User: The target is phosphohistidine phosphatase from bacteria.

Target sequence: MVQPSGKTVKTLYLIRHAKSSWAEGGLSDFDRSLNKRGKRDALQMGKRLKALGVTPGVVISSPAKRAITTAQKISDELGYDRGAIVLKEMLYGAVPEETIQITQSIDDGHASAMMFGHNPNMTDLINELSSFQIDNVPTCGVFCGTFDVESWADVRMGAGTQVFFEYPKLMG

Starting binder: QIDWDDIDYESLRRYFRAIFKAFRASGGNRAQYEALYREMDELFDEYEEYRRSGRRRRRYARA

Structure prediction before any mutation:
């Protein structure tokens, strides 16, 4: 759906998955799950995002267990149906160019989108979208940026404006 | 072993970004791809914990 001219803003949330476990022998990386800290951080970040008024139009996630689990836990706190989360295989191992292409393909009926993925991609993309700079997006770190565009297809590197960056408090 | 004092995040990110890009372009084997990702995530997690340990002063500032 095309937005009315002149005041259209697309809001993008980029999230690195919460902390995962290294203790599970026999599991592939794809199936590695969140550890106890990661589960706690995802819950608390969901509550923090809710307090900030975050209401995503669509939630997109890497299908890796640690990413989708983070997405599910945060979605639960935001009242977003976890069954509606869109899985994008490409996000597992993506680089920023691929992630921006996924962003550009989002249905224009959504004014906002959340994307859950992995480093280094999340850090590199976040550093390339706006003037915001960080050396490393910590696990469960959340970047929010806006783009003054009528269509997701027009989102470009360098064109974003940071609204916030949140991360678990023990990150300091 | 890695001397974390001689490594910065940007260099580590560029290294792995180049590897992932090349690996996907080659049509990489799923199992090798997952093994590479596992190794990379371990390094980033270790570096993140190193940085947090070196930033233990944040606990002092919040006390």
């Amino acid at each position: 759906m095309v937005q009315p001219s002149g005041k259209t803003v697309k809001t993008l949330y980029l999230i690195r998955h919460a902390k995962s476990s290294w203790a599970e022998g026999g599991l592939s990386d794809f199936d590695r799950s969140l550890n106890k800290r990661g589960k706690r951080d995802a819950l608390q970040m969901g509550k923090r995002l809710k307090a900030l008024g975050v209401t995503p139009g669509v939630v997109i996630s890497s299908p890796a267990k640690r990413a989708i689990t983070t997405a599910q836990k945060i979605s639960d706190e935001l009242g977003y149906d976890r069954g509606a989360i869109v899985l994008k295989e490409m996000l597992y191992g993506a680089v920023p160019e691929e992630t921006i292409q996924i962003t550009q393909s989002i249905d224009d009926g959504h004014a906002s989108a959340m994307m859950f993925g992995h480093n280094p991609n999340m850090t590199d993309l976040i550093n390339e979208l706006s003037s915001f700079q960080i050396d490393n997006v910590p696990t469960c770190g959340v970047f929010c940026g806006t783009f003054d565009v009528e269509s997701w297809a027009d989102v470009r590197m360098g064109a974003g404006t940071q609204v916030f960056f949140e991360y678990p408090k023990l990150m300091g | 072993q890695i001397d974390w004092d001689d490594i910065d995040y940007e260099s580590l990110r560029r290294y792995f970004r180049a590897i992932f890009k090349a690996f996907r372009a080659s049509g990489g084997n799923r199992a090798q791809y997952e093994a590479l990702y596992r190794e990379m995530d371990e390094l980033f997690d270790e570096y993140e914990e190193y940085r947090r340990s070196g930033r233990r002063r944040r606990r002092y500032a919040r006390a």

All structures and binding outcomes here are predicted, and none are measured.

In the binder's first helix, Arg17 forms salt bridges with target Glu97, Asp124 and Glu128, while Arg24 pairs with target Glu98 and hydrogen-bonds to nearby backbone. How would R17N/R24H change the interaction?

Expert: Predicted binding is about the same, so the starting binder remains the working design. The salt bridges go, but Asn17 hydrogen-bonds to target Asp124 and His24 to target Glu98. These polar contacts may compensate for the lost charges.

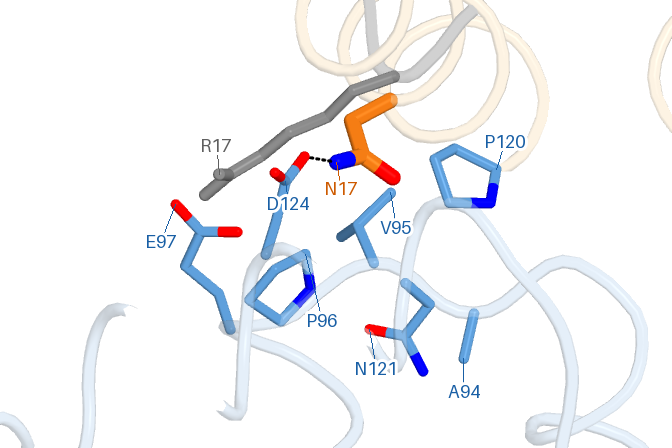
R17N near target Val95, Glu97 and Asp124, with the old side chain gray, the new one orange and target residues blue. Dashes in these pictures mark polar contacts in a single prediction; only those that persist from model to model count as bonds in the text.

User: Binder Arg17 also rests against target Val95 and Pro96. Glu48, in the second helix, pairs with target Arg16 and contacts Pro138 and Thr139. After R17H/E48F, does binding go down?

Expert: Yes, it is predicted to fall, and no reliable pose emerges. Phenylalanine cannot keep the salt bridge at 48, which may matter, but either substitution could be responsible.

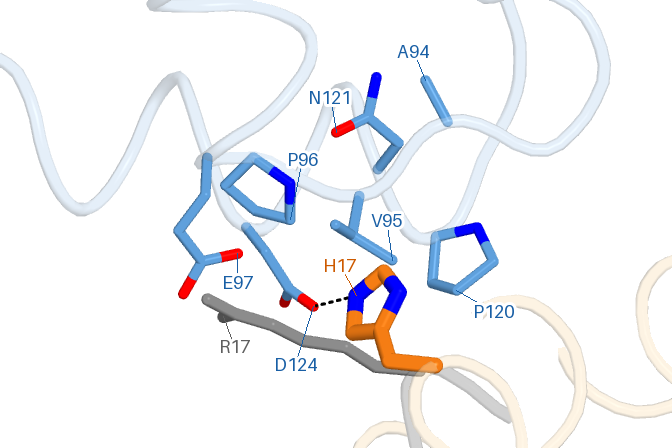
R17H near target Val95, Glu97 and Asp124.

User: Binder Asp45, in the second helix, pairs with target Arg16 and hydrogen-bonds to target Trp22. Does D45E weaken or strengthen binding?

Expert: It greatly strengthens predicted binding, and this becomes the working design. Glu45 keeps the Trp22 contact and pairs with target Lys19 instead. The extra methylene probably lets the same negative charge settle more comfortably beside this basic patch.

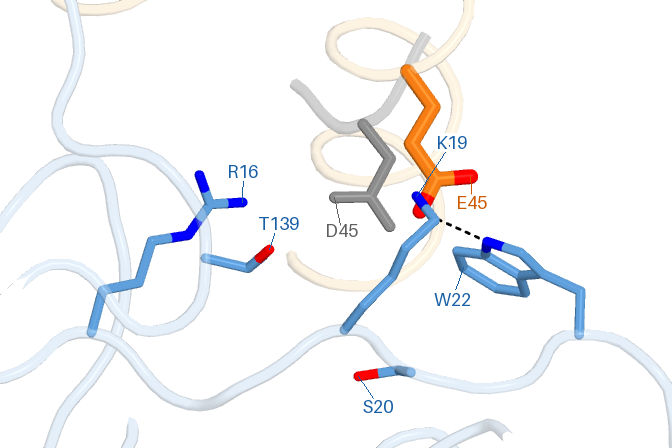
D45E near target Arg16, Lys19 and Trp22.

User: Binder Arg13, in the first helix, lies against target Pro120 and Thr123, pairs with Asp124 and hydrogen-bonds to the Asp135 backbone. Does the binder do better with R13K?

Expert: No, it is predicted to bind far worse, and its placement becomes uncertain. Charge alone seems insufficient: arginine's broad guanidinium group can serve an acid and a backbone carbonyl together, which is harder for lysine.

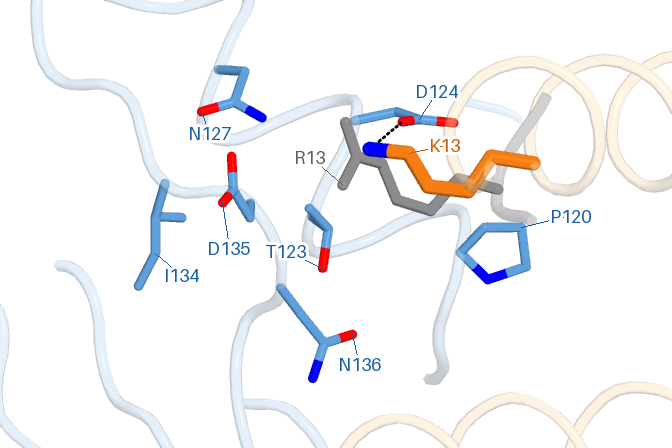
R13K near target Pro120, Asp124 and Asp135.

User: One turn earlier, binder Tyr9 sits against target Asp135 and Asn136. Is it correct that Y9F outperforms the working design?

Expert: No, it underperforms in the predictions. Phe9 keeps the Asn136 contact but loses Asp135. The hydroxyl, which hydrogen-bonds to Asn136 in the starting model, probably suits this polar loop better than a bare ring does.

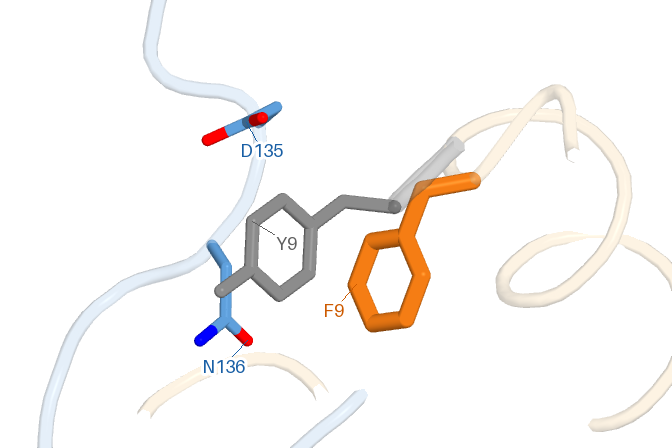
Y9F beside target Asp135 and Asn136.

User: Binder Tyr37, in the second helix, contacts target Tyr92, Gly93 and His118 and hydrogen-bonds to the Gly93 backbone. How would Y37F change the interaction?

Expert: It would weaken it sharply, according to the predictions. Phe37 still meets Tyr92 and Gly93, but the hydrogen bond and the His118 contact disappear. Only the hydroxyl is removed, so it likely anchors the ring to this loop.

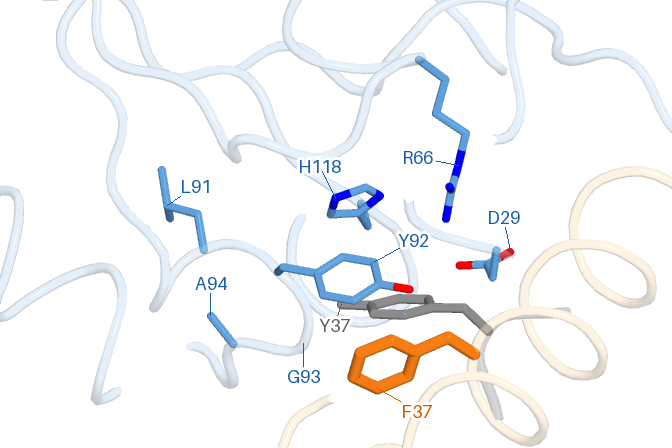
Y37F near target Tyr92, Gly93 and His118.

User: Binder Phe20, in the first helix, covers target Gly93 and Pro120. After F20I, does binding drop?

Expert: Yes, the predicted drop is large. Ile20 touches only Pro120, and binder Tyr33 loses its contacts with target Tyr92 and Gly93. A flat ring probably spans this surface in a way that a shorter, branched side chain cannot.

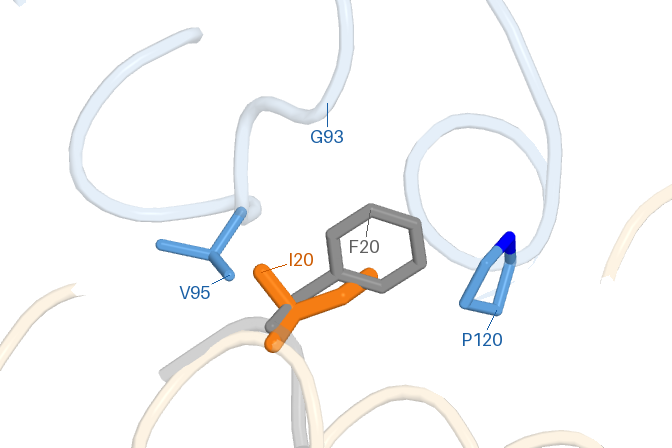
F20I near target Gly93, Val95 and Pro120.

User: In the working design, binder Arg17 pairs with target Asp124 and Glu128, and Arg24 with target Glu98. Does R17F/R24E weaken or strengthen binding?

Expert: It weakens predicted binding greatly, leaving no dependable pose. Since the Asn17/His24 pair is tolerated, lost positive charge is unlikely to be the whole explanation. Glu24 may repel target Glu98, and Phe17 offers the acids no hydrogen bonds, though their effects cannot be separated.

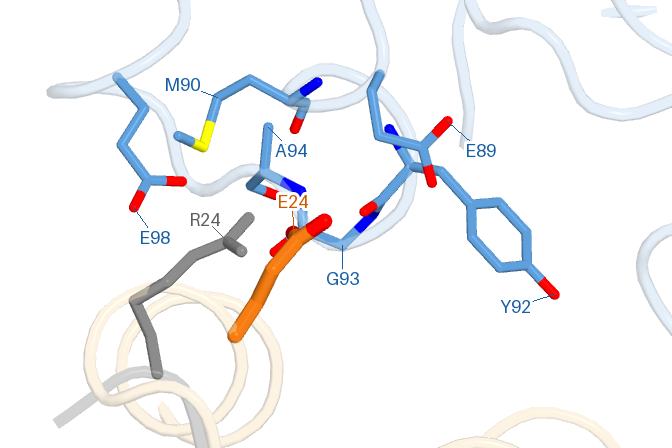
R24E, laid onto the earlier design's pose, near target Glu89, Met90 and Glu98.

User: Binder Glu46, in the second helix, and Arg62, in the tail, make no consistent target contact. Does the binder do better with E46Q/R62P?

Expert: Yes, predicted binding improves, and both substitutions join the working design. Neither new residue holds a steady contact here, so the contacts don't explain the gain. Proline might stiffen the tail, but that is conjecture.

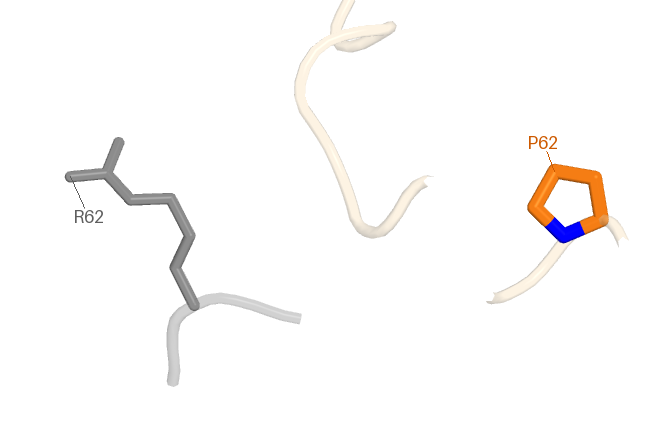
R62P, with the old binder laid onto the new pose and no target residue close enough to draw.

User: Binder Phe16, in the first helix, grazes target Pro120, and Arg38, in the second, brushes target Glu24, Leu27, Ser28 and Asp29. Is it correct that F16W/R38I outperforms the working design?

Expert: No, it falls far behind in the predictions and has no well-defined pose. Tryptophan may crowd its surroundings, or isoleucine may suit the acidic patch poorly.

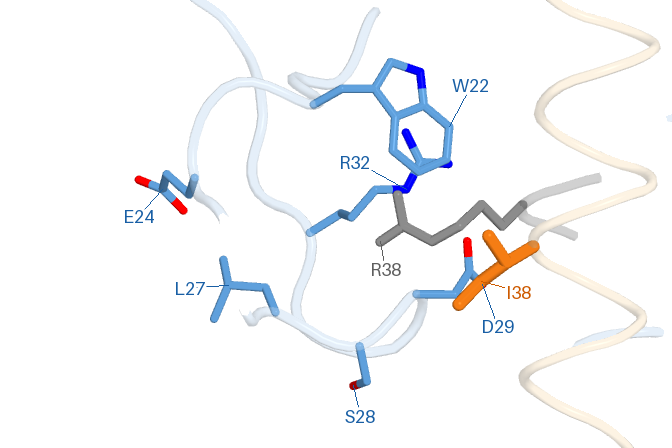
R38I near target Trp22, Glu24 and Asp29.

User: Binder Glu34, in the second helix, lies against target Asp29, Phe30 and Tyr92. How would E34V change the interaction?

Expert: It is expected to weaken it substantially. Val34 only skims Asp29 and Tyr92, and the binder's first helix loses several contacts. Valine probably lacks the reach and polar tip for this site, and it is also less favorable in a helix.

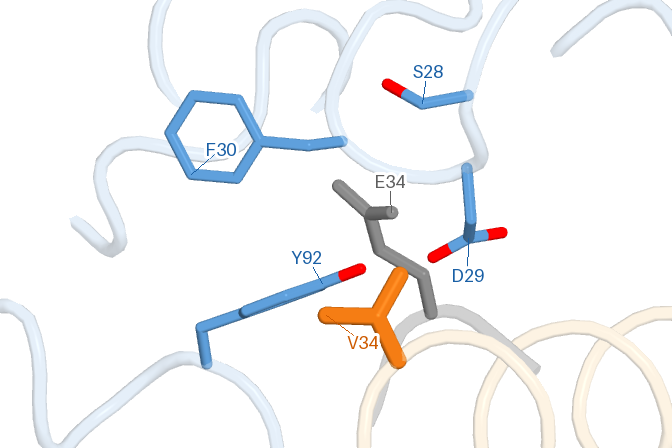
E34V near target Asp29, Phe30 and Tyr92.

User: Binder Phe16 lightly touches target Pro120. Asp41, in the second helix, rests on target Trp22 and pairs with Arg32, close to the like-charged Asp29. After F16W/D41N, does binding go down?

Expert: Yes, steeply in the predictions. Trp16 still hardly reaches Pro120, and binder Phe20 loses its contacts. Asn41 hydrogen-bonds to Asp29 but gives up the salt bridge. That trade, the larger ring or both could be at fault.

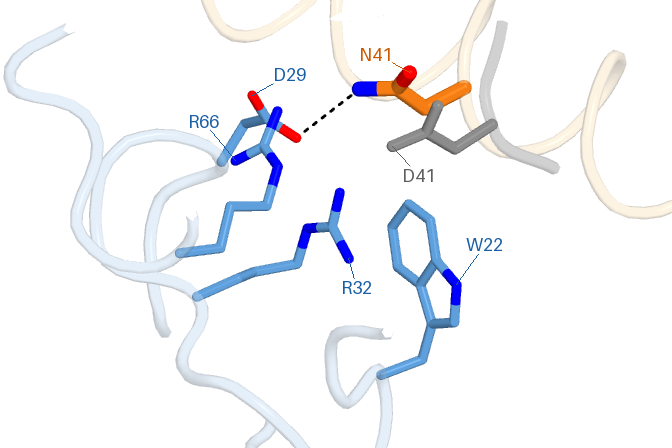
D41N near target Trp22, Asp29 and Arg32.

User: Binder Glu34 contacts target Asp29, Phe30 and Tyr92, while Glu42, two turns later, grazes target Trp22. Does E34V/E42R weaken or strengthen binding?

Expert: It weakens predicted binding by a wide margin. Arg42 settles against Trp22, and Val34 meets target Ser28, Asp29 and Tyr92 but misses Phe30. E34V alone is already costly, so it could account for the loss.

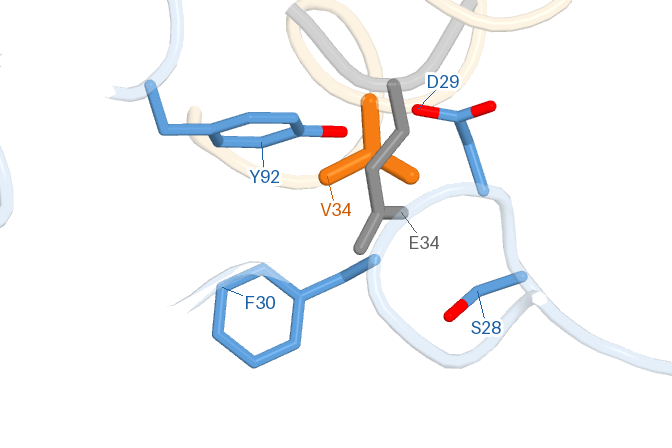
E34V near target Ser28, Asp29, Phe30 and Tyr92.

User: In the second helix, binder Met40 lies against target Asn119 and Pro120, and Glu42 makes only that light Trp22 contact. Does the binder do better with M40Y/E42I?

Expert: Yes, it is predicted to bind better, and both substitutions are carried forward. Tyr40 keeps methionine's partners, Ile42 has no lasting target contact, and binder Phe44 gains target Asn136. A rigid ring may fit against proline better than flexible methionine, though neither substitution is tested alone.

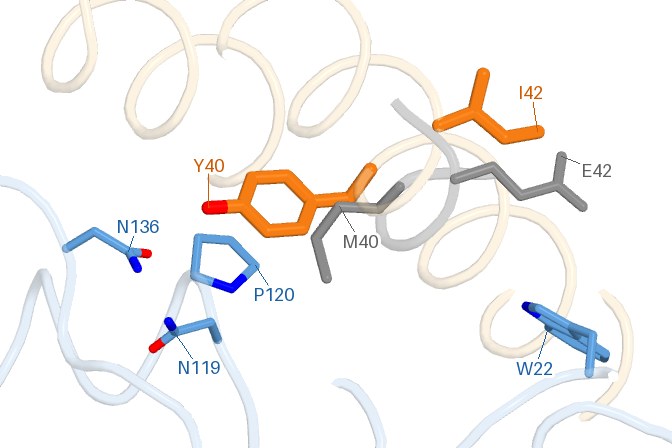
M40Y/E42I with target Trp22, Asn119, Pro120 and Asn136.

User: Binder Phe16 still skims target Pro120, and Tyr37 still hydrogen-bonds to target Gly93. Is it correct that F16W/Y37F outperforms this working design?

Expert: No, its predicted binding is far weaker. Trp16 adds no real contact, and Phe37 keeps target Tyr92 and His118 but loses Gly93. The missing hydroxyl could be enough, given the earlier result for Y37F alone.

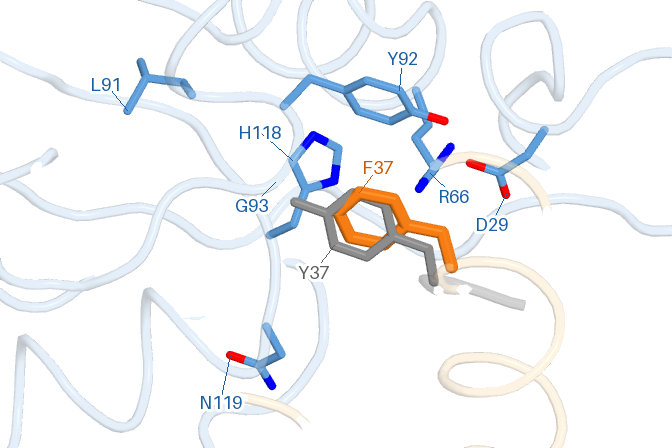
Y37F near target Tyr92, Gly93 and His118.

User: Binder Tyr9 now rests on target Asp135, and Tyr37 on target Tyr92, Gly93 and His118. How would Y9F/Y37F change the interaction?

Expert: It would weaken it greatly, by prediction. Phe9 touches Asp135 and Asn136, and Phe37 keeps all three partners but has no hydrogen bond. Each substitution is unfavorable alone, and the preserved packing suggests that the hydroxyls themselves matter.

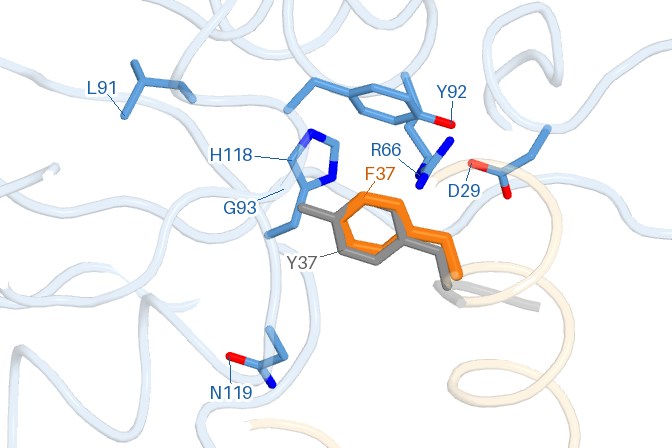
Y37F beside target Tyr92, Gly93, His118 and Asn119.

User: Binder Phe16 brushes target Pro120, and the terminal Ala63 hydrogen-bonds through its backbone to target Thr139. After F16W/A63Q, does binding go down?

Expert: Yes, predicted binding falls a long way. Neither new residue keeps a steady contact, and binder Arg13 loses its packing against target Pro120 and Asp124. Every candidate containing Trp16 does badly, which hints that its bulk disturbs the fit, but it is never tested alone.

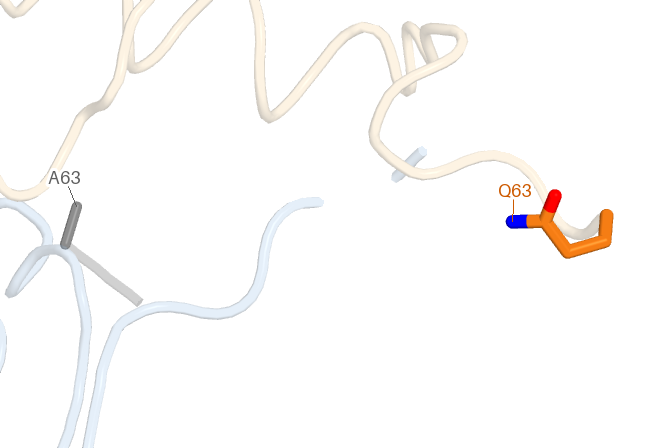
A63Q, with the old binder laid onto the new pose and no target residue close enough to draw.

User: Which design is best overall, and what does this target want from a binder?

Expert: The best carries M40Y/E42I/D45E/E46Q/R62P. It is predicted to bind far better than the starting binder, with a confidently modelled interface.

Its sequence is: QIDWDDIDYESLRRYFRAIFKAFRASGGNRAQYEALYREYDILFEQYEEYRRSGRRRRRYAPA

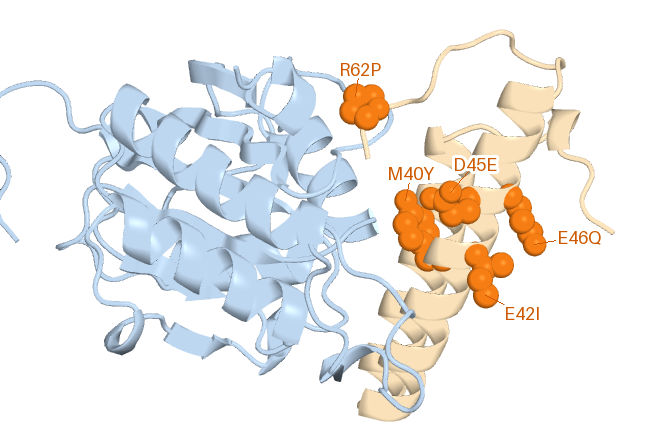
The final complex, with the target pale blue, the binder pale orange and the side chains that differ from the start as orange spheres.

The predictions favor an aromatic center: binder Phe20 across target Gly93 and Pro120, Tyr37 with its hydroxyl on the Gly93 backbone, and probably Tyr40 against target Asn119 and Pro120.

Around it, they favor arginine at binder position 13 for target Asp124 and the Asp135 backbone, tyrosine at 9 beside Asp135, and glutamate at 34 against target Ser28 through Phe30. Glutamate is strongly preferred to aspartate at 45, although it holds no steady contact in the final model. Binder positions 17 and 24 face acids and accept either arginines or the polar Asn17/His24 pair.

The predictions argue against removing the hydroxyl from binder Tyr9 or Tyr37, and against lysine at 13, isoleucine at 20 or valine at 34. With less certainty, because they appear only in combinations, they also discourage tryptophan at 16, an acid at 24 and loss of the acid at 41 that pairs with target Arg32.